# Side-chain swaps in a minibinder for an FMN-binding domain protein

The target is an FMN-binding domain protein from Fusobacteriaceae.

Target sequence: MRKIDKIRRLGVVLFICSGIFTGFYEMATVLPEFKGKGQGFSGEVSVKVSMSGDEIKNIMVTSHGDTPEIAQMAIDNIIPEIIITQSIEVDDIGGATYTSRGIKEAVGNAIEKSKLL

Starting binder sequence: SELKRLRREFARIFRRISRANRRMAASESEEERRRLEREGERLARELARVVRAMFDAKGEHEGEEETVQAIRNAENLNELWANAVKAYTFLQ

Co-folded model of the target and the binder:
């Protein structure tokens, strides 16, 4: 029961499948993903953003060039705030300002691509 | 729709939690810390109300009590913030 609830919370690629192959059933509903890039402290921040229409459903930081602990602090705090508020207009994380800005720039870049200008 | 309205209300409360949590982390004043703790208690009650309404709007109550109690019983703003994120993820 609780394990099934956690599966629902893990994102768009994980869905409850009654029976034998949960992964197969969950892959039947795939959201479009858009890649974006931004400038962090020491290098480029890359993200993949899953969208359902105009709604941001998931954000994955795929690479960065910053100090791992500092980058992870920014990732762990910025990503939920963007998703819950549906906006990149969120405060930087103290102690990880450049990584925070890089993530926001990368997500904004991905969202712009979803609009197909 | 009612669920879309409730999600916006959740987001407004969550921003206030996030700001209070950051101010708590930066605060050196015991008086300010106590004020932020009281604000956190108010925000937890507000969020718990919205979360219950979201369960009602979905017509699905599995995990509701556990989710609401985690929010109401959070011992500090950081725990409240984390439990709010878990609640949102659960209700997606």

All structures and binding effects described here are computed predictions, not laboratory measurements.

## Design 1: F14M + R15V

In the binder's first helix, Phe14 rests against target Glu81 and Ile84, while Arg15 lies on target Thr85 and hydrogen-bonds to the Glu89 backbone. What happens when they become methionine and valine?

Result: Computed binding drops sharply from the start, and the binder cannot be placed reliably. Losing the flat ring may spoil the packing, but this pair does not separate the swaps.

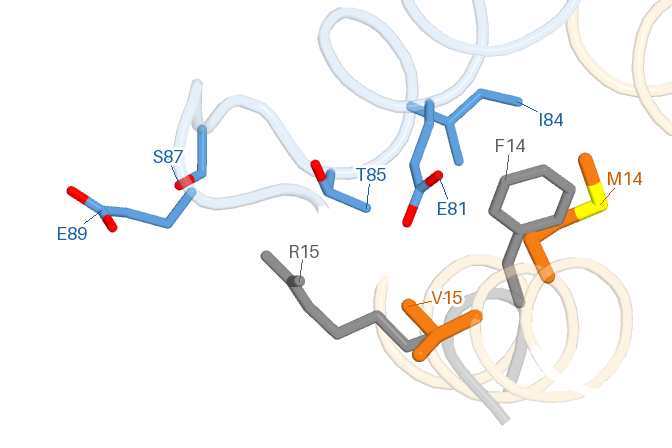
F14M + R15V near target Glu81, Ile84, Thr85 and Glu89, with old side chains gray, new ones orange and target residues blue. Each close-up shows one of several predicted models, with close polar atoms joined by dashes; the text follows the consensus of the predictions, so the two can differ.

## Design 2: S18H

Binder Ser18 only grazes target Glu81. How does a larger histidine fare?

Result: The swap is predicted to weaken binding. His18 packs and hydrogen-bonds with Glu81, but the binder shifts and its Arg22 loses a salt bridge to that glutamate. Binder Glu60 gains one with target Arg9. The extra bulk probably disturbs the fit.

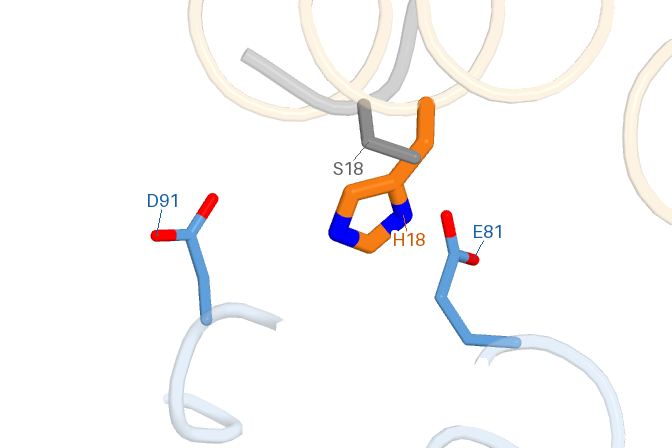
S18H beside target Glu81 and Asp91.

## Design 3: A11L

Binder Ala11 makes faint contact with target Ile84 and Thr85. What does leucine do here?

Result: This design scores far below the start in the prediction, with no dependable binding position. There may be too little room between the helices for more than a methyl group.

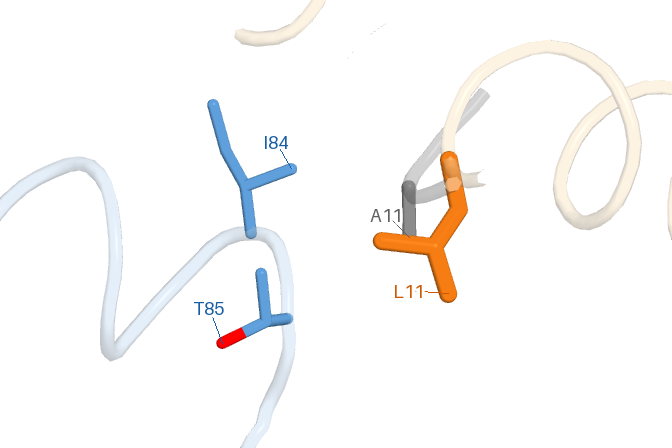
A11L beside target Ile84 and Thr85.

## Design 4: V85A + Y88G

In the binder's fourth helix, Val85 sits against target Pro80, and Tyr88 against target Ile84. What follows from shrinking both?

Result: Computed binding goes down. The binder moves, Ala85 merely brushes Pro80 and Ile84, and Gly88 scarcely reaches Ile84. The pair likely leaves this nonpolar patch less well covered.

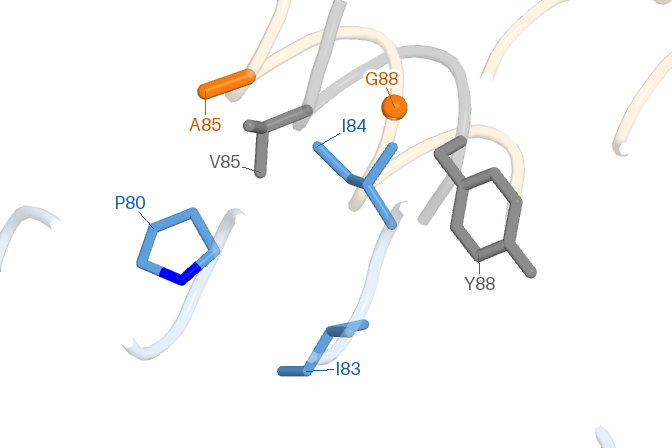
V85A + Y88G near target Pro80, Ile83 and Ile84.

## Design 5: F14Y + T89A

Binder Phe14 contacts target Glu81 and Ile84, and binder Thr89 grazes target Leu10. How does adding a hydroxyl to one and trimming the other turn out?

Result: The pair is predicted to destabilize the complex. Tyr14 keeps both partners and Ala89 has none. In a shifted arrangement, binder Trp81 leaves target Pro80, and binder Arg7 pairs with target Glu55 but nears the like-charged Lys57. That rearrangement may be the cost, and either swap could cause it.

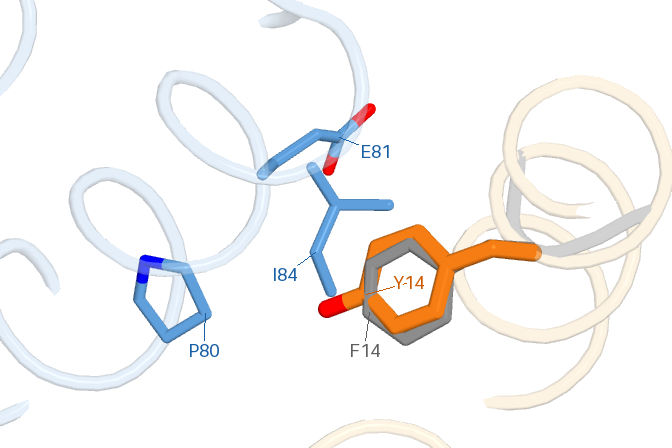
F14Y near target Pro80, Glu81 and Ile84, with the old binder overlaid on the new pose.

## Design 6: E62A + Y88K

Binder Glu62 lies in a loop with no lasting target contact, while binder Tyr88 covers target Ile84. What is the effect of alanine and lysine?

Result: Predicted binding weakens greatly, and no convincing complex emerges. A charged lysine plausibly suits the nonpolar isoleucine poorly, though the loop swap could also matter.

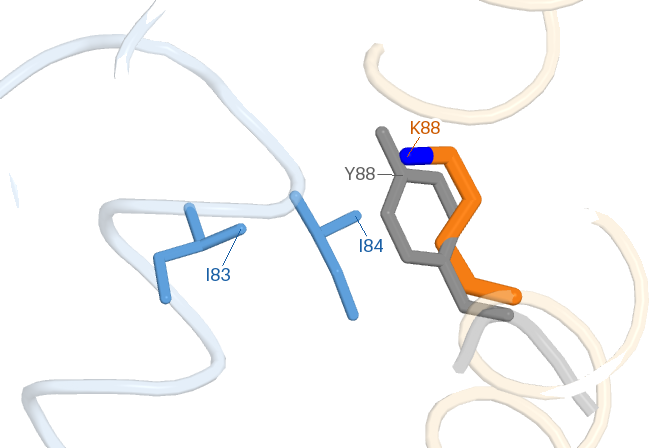
Y88K near target Ile83 and Ile84.

## Design 7: F90Y

Binder Phe90, in the fourth helix, has no steady partner on the target. Does adding a hydroxyl matter?

Result: Computed binding is essentially unchanged, and the start remains the best design so far. The binder shifts, but Tyr90 also finds no partner, so the hydroxyl seems to add little.

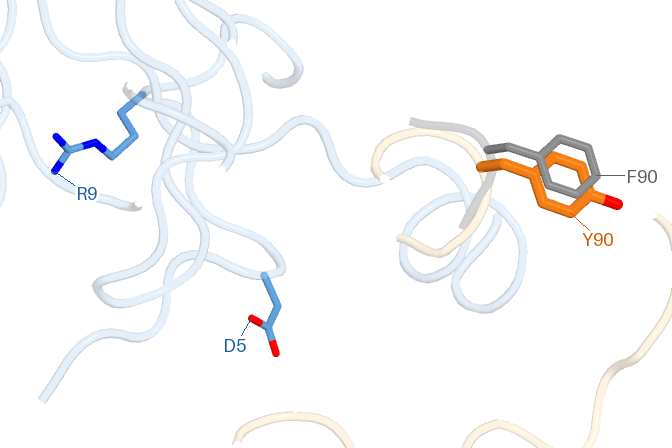
F90Y with target Asp5 and Arg9.

## Design 8: F90I

What if the same unengaged binder Phe90 becomes a smaller, branched isoleucine?

Result: The swap is predicted to strengthen binding, making this the best design so far, and Ile90 is carried forward. The binder repositions, yet Ile90 makes no steady target contact. The contacts do not explain the gain, which may be indirect.

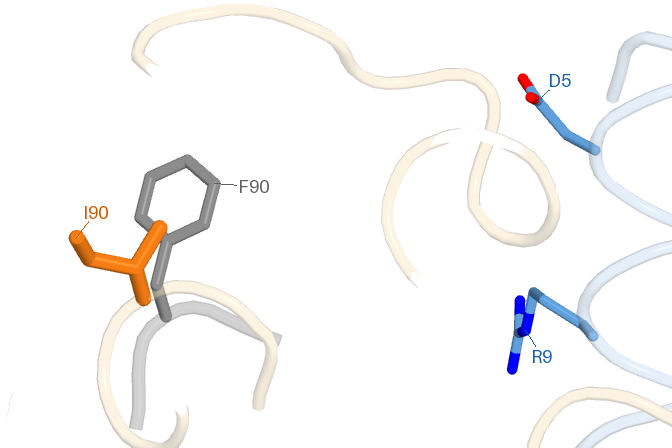
F90I with target Asp5 and Arg9.

## Design 9: A11Q + R22Y

Binder Ala11 brushes target Ile84 and Thr85. Binder Arg22, further along the first helix, forms salt bridges with target Glu81 and Asp91 and packs against the latter. How do glutamine and tyrosine compare?

Result: The design comes out behind the best design so far in the prediction. Gln11 hydrogen-bonds to the Ile84 backbone, and Tyr22 lies on Asp91 without salt bridges. As the binder shifts, its Phe14 reaches target Thr85 and its Trp81 hydrogen-bonds to target Glu81. Crowding at position 11 or the lost charge may outweigh these additions.

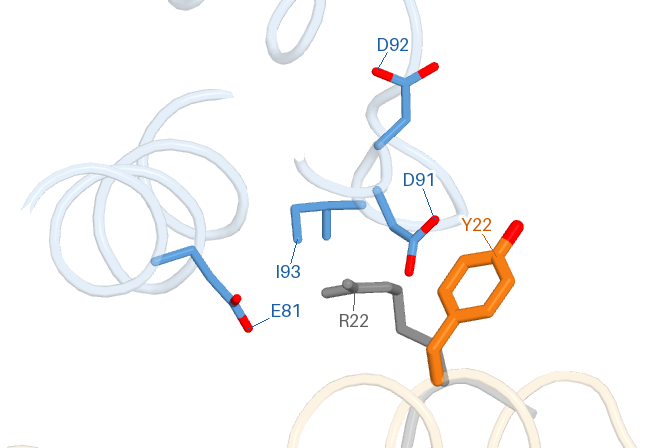
R22Y near target Glu81, Asp91, Asp92 and Ile93.

## Design 10: F10W + R22H

Binder Phe10 presses on target Ile84, and binder Arg22 bridges target Glu81 and Asp91. What do tryptophan and histidine bring?

Result: Computed binding falls steeply, leaving the binder's placement uncertain. Tryptophan may be too large beside Ile84, and histidine is shorter than arginine and mostly uncharged. Their shares of the loss are unknown.

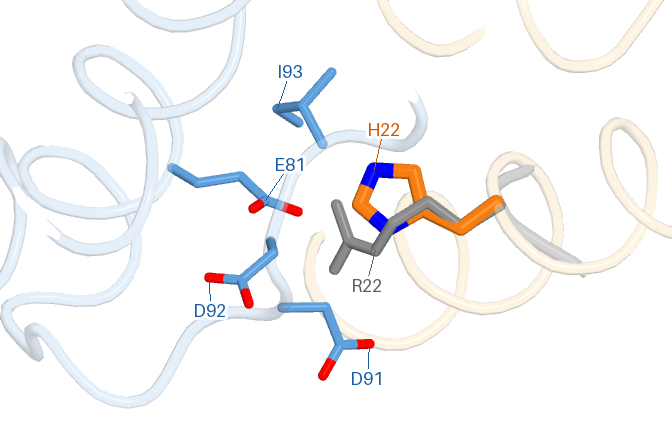
R22H near target Glu81, Asp91, Asp92 and Ile93, with the variant overlaid on the earlier pose.

## Design 11: R22N + V85L

Binder Arg22 pairs with target Glu81 and Asp91, while binder Val85 meets target Pro80. Where do asparagine and leucine leave the design?

Result: It lands far behind the best design so far in the prediction. Leu85 still packs against Pro80, while Asn22 only skims target Asp91, Asp92 and Ile93. The missing salt bridges may contribute, but the contacts do not settle why the loss is so large.

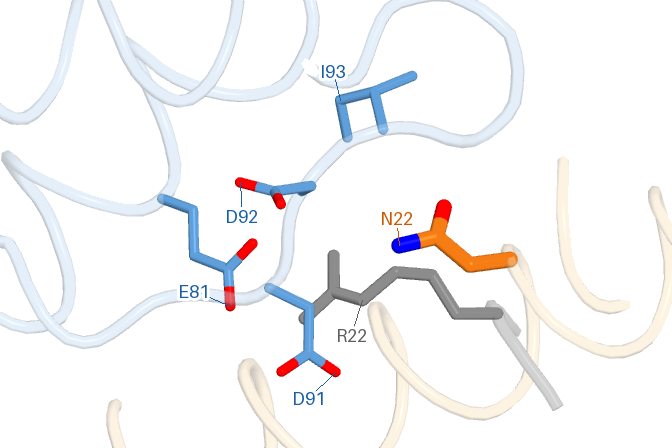
R22N near target Glu81, Asp91, Asp92 and Ile93.

## Design 12: A11T + F14L

Binder Ala11 lies lightly on target Ile84 and Thr85, one turn from binder Phe14, which covers target Glu81 and Ile84. What happens with threonine and leucine?

Result: The pair is predicted to destabilize the complex severely, and no reliable arrangement is found. Threonine may crowd a tight spot, leucine may not replace the ring's broad face, or both.

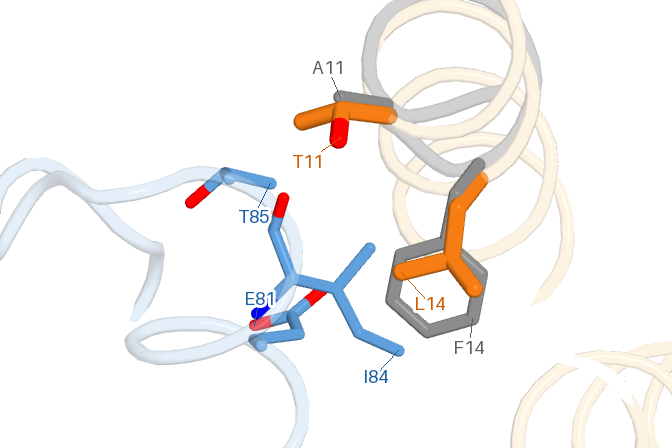
A11T + F14L near target Glu81, Ile84 and Thr85, with the variant overlaid on the earlier pose.

## Design 13: A11Y + F14Y

Binder Ala11 and Phe14 both meet target Ile84, flanked by target Thr85 and Glu81. How does tyrosine at both positions fare?

Result: Computed binding goes down a long way, without a trustworthy placement. Design 5 still docks with Tyr14, which casts suspicion on the bulk of Tyr11.

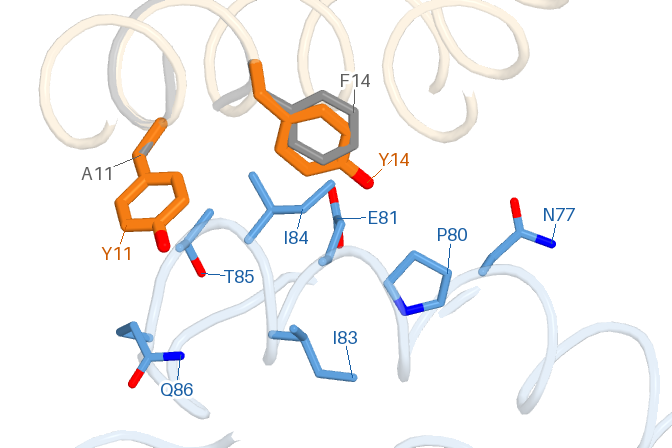
A11Y + F14Y near target Pro80, Glu81, Ile84 and Thr85, with the variant overlaid on the earlier pose.

## Design 14: F10M

Binder Phe10 packs against target Ile84. What changes with methionine, also nonpolar but flexible?

Result: This single swap is predicted to weaken binding drastically, and the docking becomes uncertain. The site appears to depend on phenylalanine's shape as well as its nonpolar character.

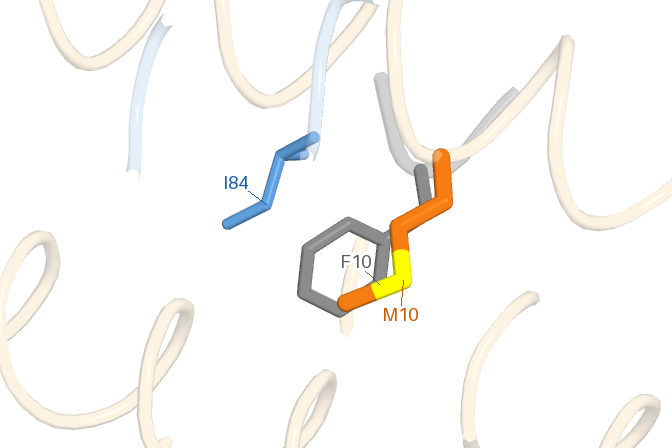
F10M beside target Ile84.

## Design 15: R15V

In the best design so far, binder Arg15 rests on target Thr85 without its original backbone hydrogen bond. What does valine do on its own?

Result: Computed binding goes up, and Val15 joins Ile90 in the best design so far. It only grazes target Glu81 and Thr85, so the contacts offer no clear reason. The gain suggests that F14M drives the loss in Design 1, although that design lacks Ile90.

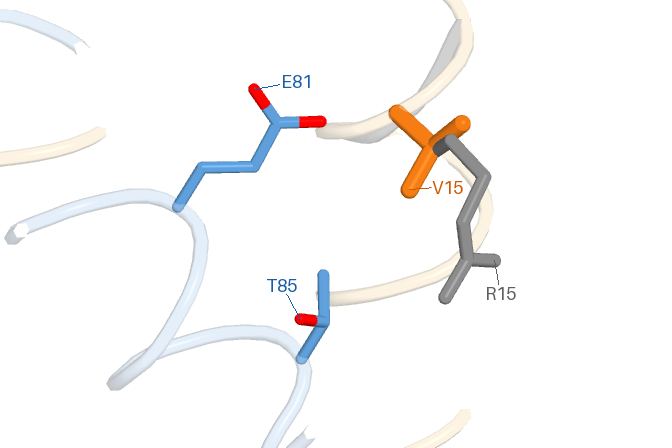
R15V near target Glu81 and Thr85, with the old binder overlaid on the new pose.

## Design 16: R22A + Y88H

Binder Arg22 holds salt bridges with target Glu81 and Asp91, and binder Tyr88 lies on target Ile84. What comes of alanine and histidine?

Result: Predicted binding stays about level, and the pair is not kept. Ala22 loses touch with the target, while His88 preserves ring packing on Ile84. The salt bridges may be dispensable here, unless histidine offsets their loss.

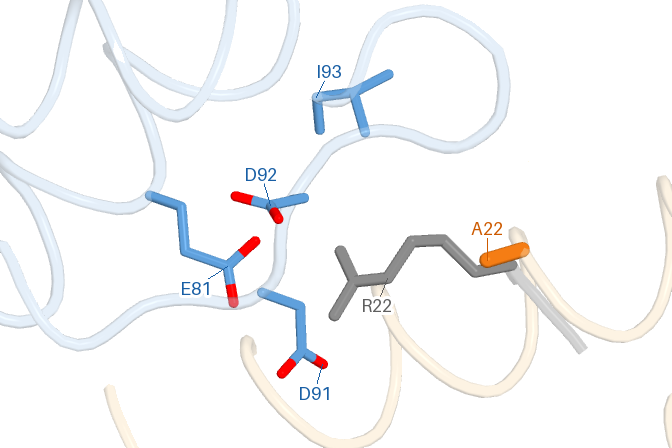
R22A near target Glu81, Asp91, Asp92 and Ile93.

## Design 17: S18N + K86W

Binder Ser18 just reaches target Glu81, and binder Lys86, in the fourth helix, has no steady target contact. How do asparagine and tryptophan perform?

Result: The prediction scores this far below the best design so far. Asn18 hydrogen-bonds to Glu81, and Trp86 remains unengaged. As with His18, a new bond comes with a loss, hinting that position 18 prefers a small residue, though Trp86 may share the blame.

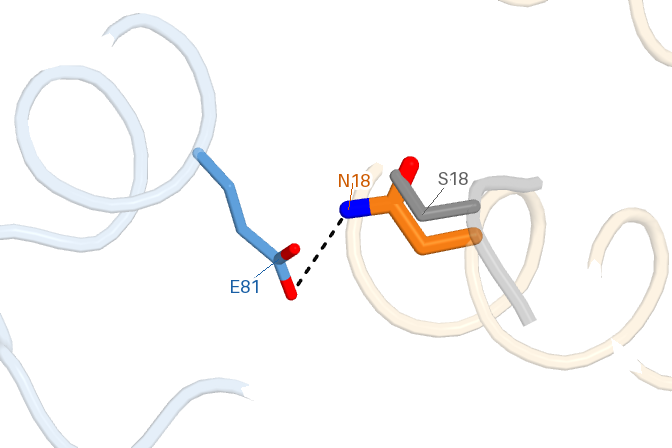
S18N beside target Glu81.

## Design 18: N21W + T89H

Neither Asn21 in the binder's first helix nor Thr89 in its fourth now contacts the target consistently. What happens when both gain rings?

Result: Binding is predicted to weaken greatly. Trp21 brushes target Asn77, and His89 finds no partner. These sparse contacts leave the drop unexplained.

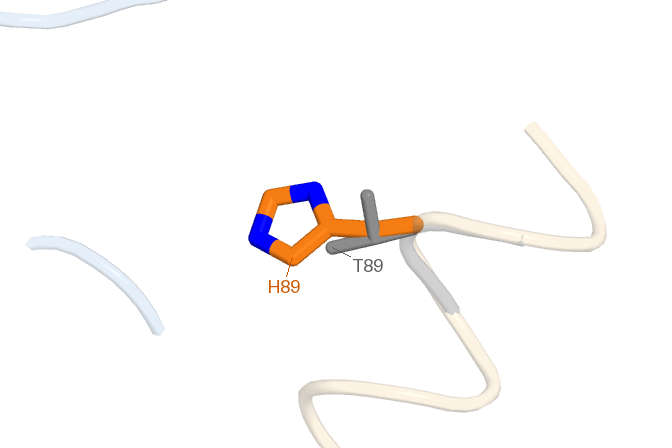
T89H with the old binder overlaid on the new pose and no target residue close enough to draw.

## Design 19: N21R + V85W

Binder Asn21 has no lasting target partner, and binder Val85 sits on target Pro80. What is the effect of arginine and tryptophan?

Result: The pair is predicted to stabilize the complex, and both swaps are kept. Arg21 hydrogen-bonds to target Asn77, Trp85 spreads across target Pro80, Ile83 and Ile84, and binder Phe14 now reaches Pro80 too. Broader nonpolar coverage and the added polar contact could both help, and neither swap is tested alone.

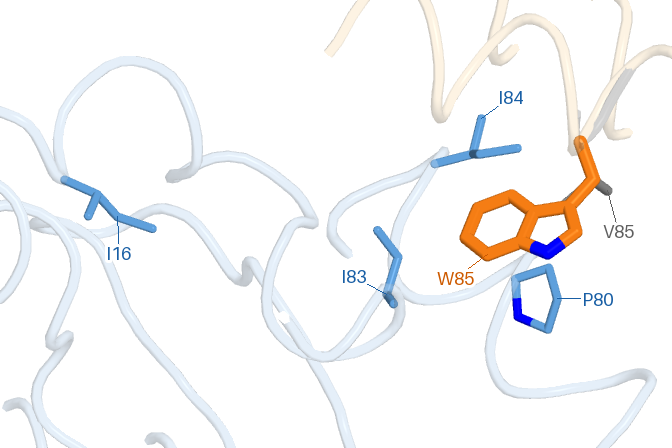
V85W near target Ile16, Pro80, Ile83 and Ile84.

## The final design

Design 19 is the best overall, carrying R15V + N21R + V85W + F90I. Its computed binding is far above the start's, and its interface is predicted with confidence.

Final binder sequence: SELKRLRREFARIFVRISRARRRMAASESEEERRRLEREGERLARELARVVRAMFDAKGEHEGEEETVQAIRNAENLNELWANAWKAYTILQ

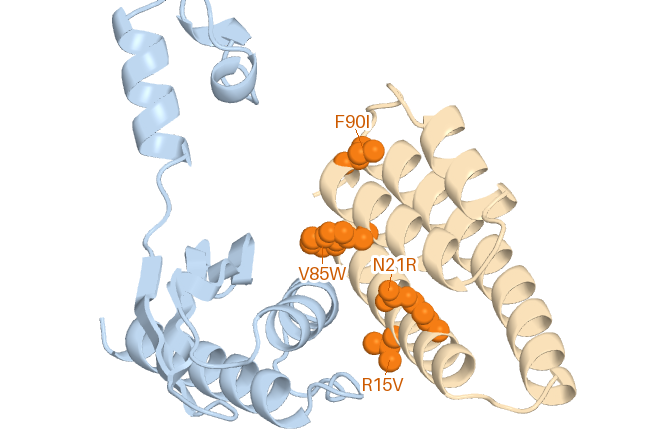
The final complex, with the target pale blue, the binder pale orange and side chains that differ from the start as orange spheres.

## What this target wants from a binder

The predictions favor aromatic packing on the target helix bearing Pro80, Ile83 and Ile84. Binder Phe10, Phe14, Trp85 and Tyr88 converge on Ile84, while binder Trp81 covers target Asn77 and Pro80. Phenylalanine is preferred at 10 and 14, and a ring at 88, where histidine appears tolerated. Small residues are favored at binder positions 11 and 18.

Around this core, binder Arg21 hydrogen-bonds to target Asn77, binder Arg19 pairs with target Asp91, and binder Arg22 bridges target Glu81 and Asp91. Positive charge suits that acidic edge, though Arg22 may not be essential. Binder Val15 and Ile90 each improve predicted binding with little or no direct contact.

The predictions argue against enlarging binder Ala11 or Ser18, replacing either core phenylalanine, or putting glycine or lysine at 88, although much of this evidence comes from paired swaps. They give no reason to value an extra hydrogen bond above the fit of the nonpolar core.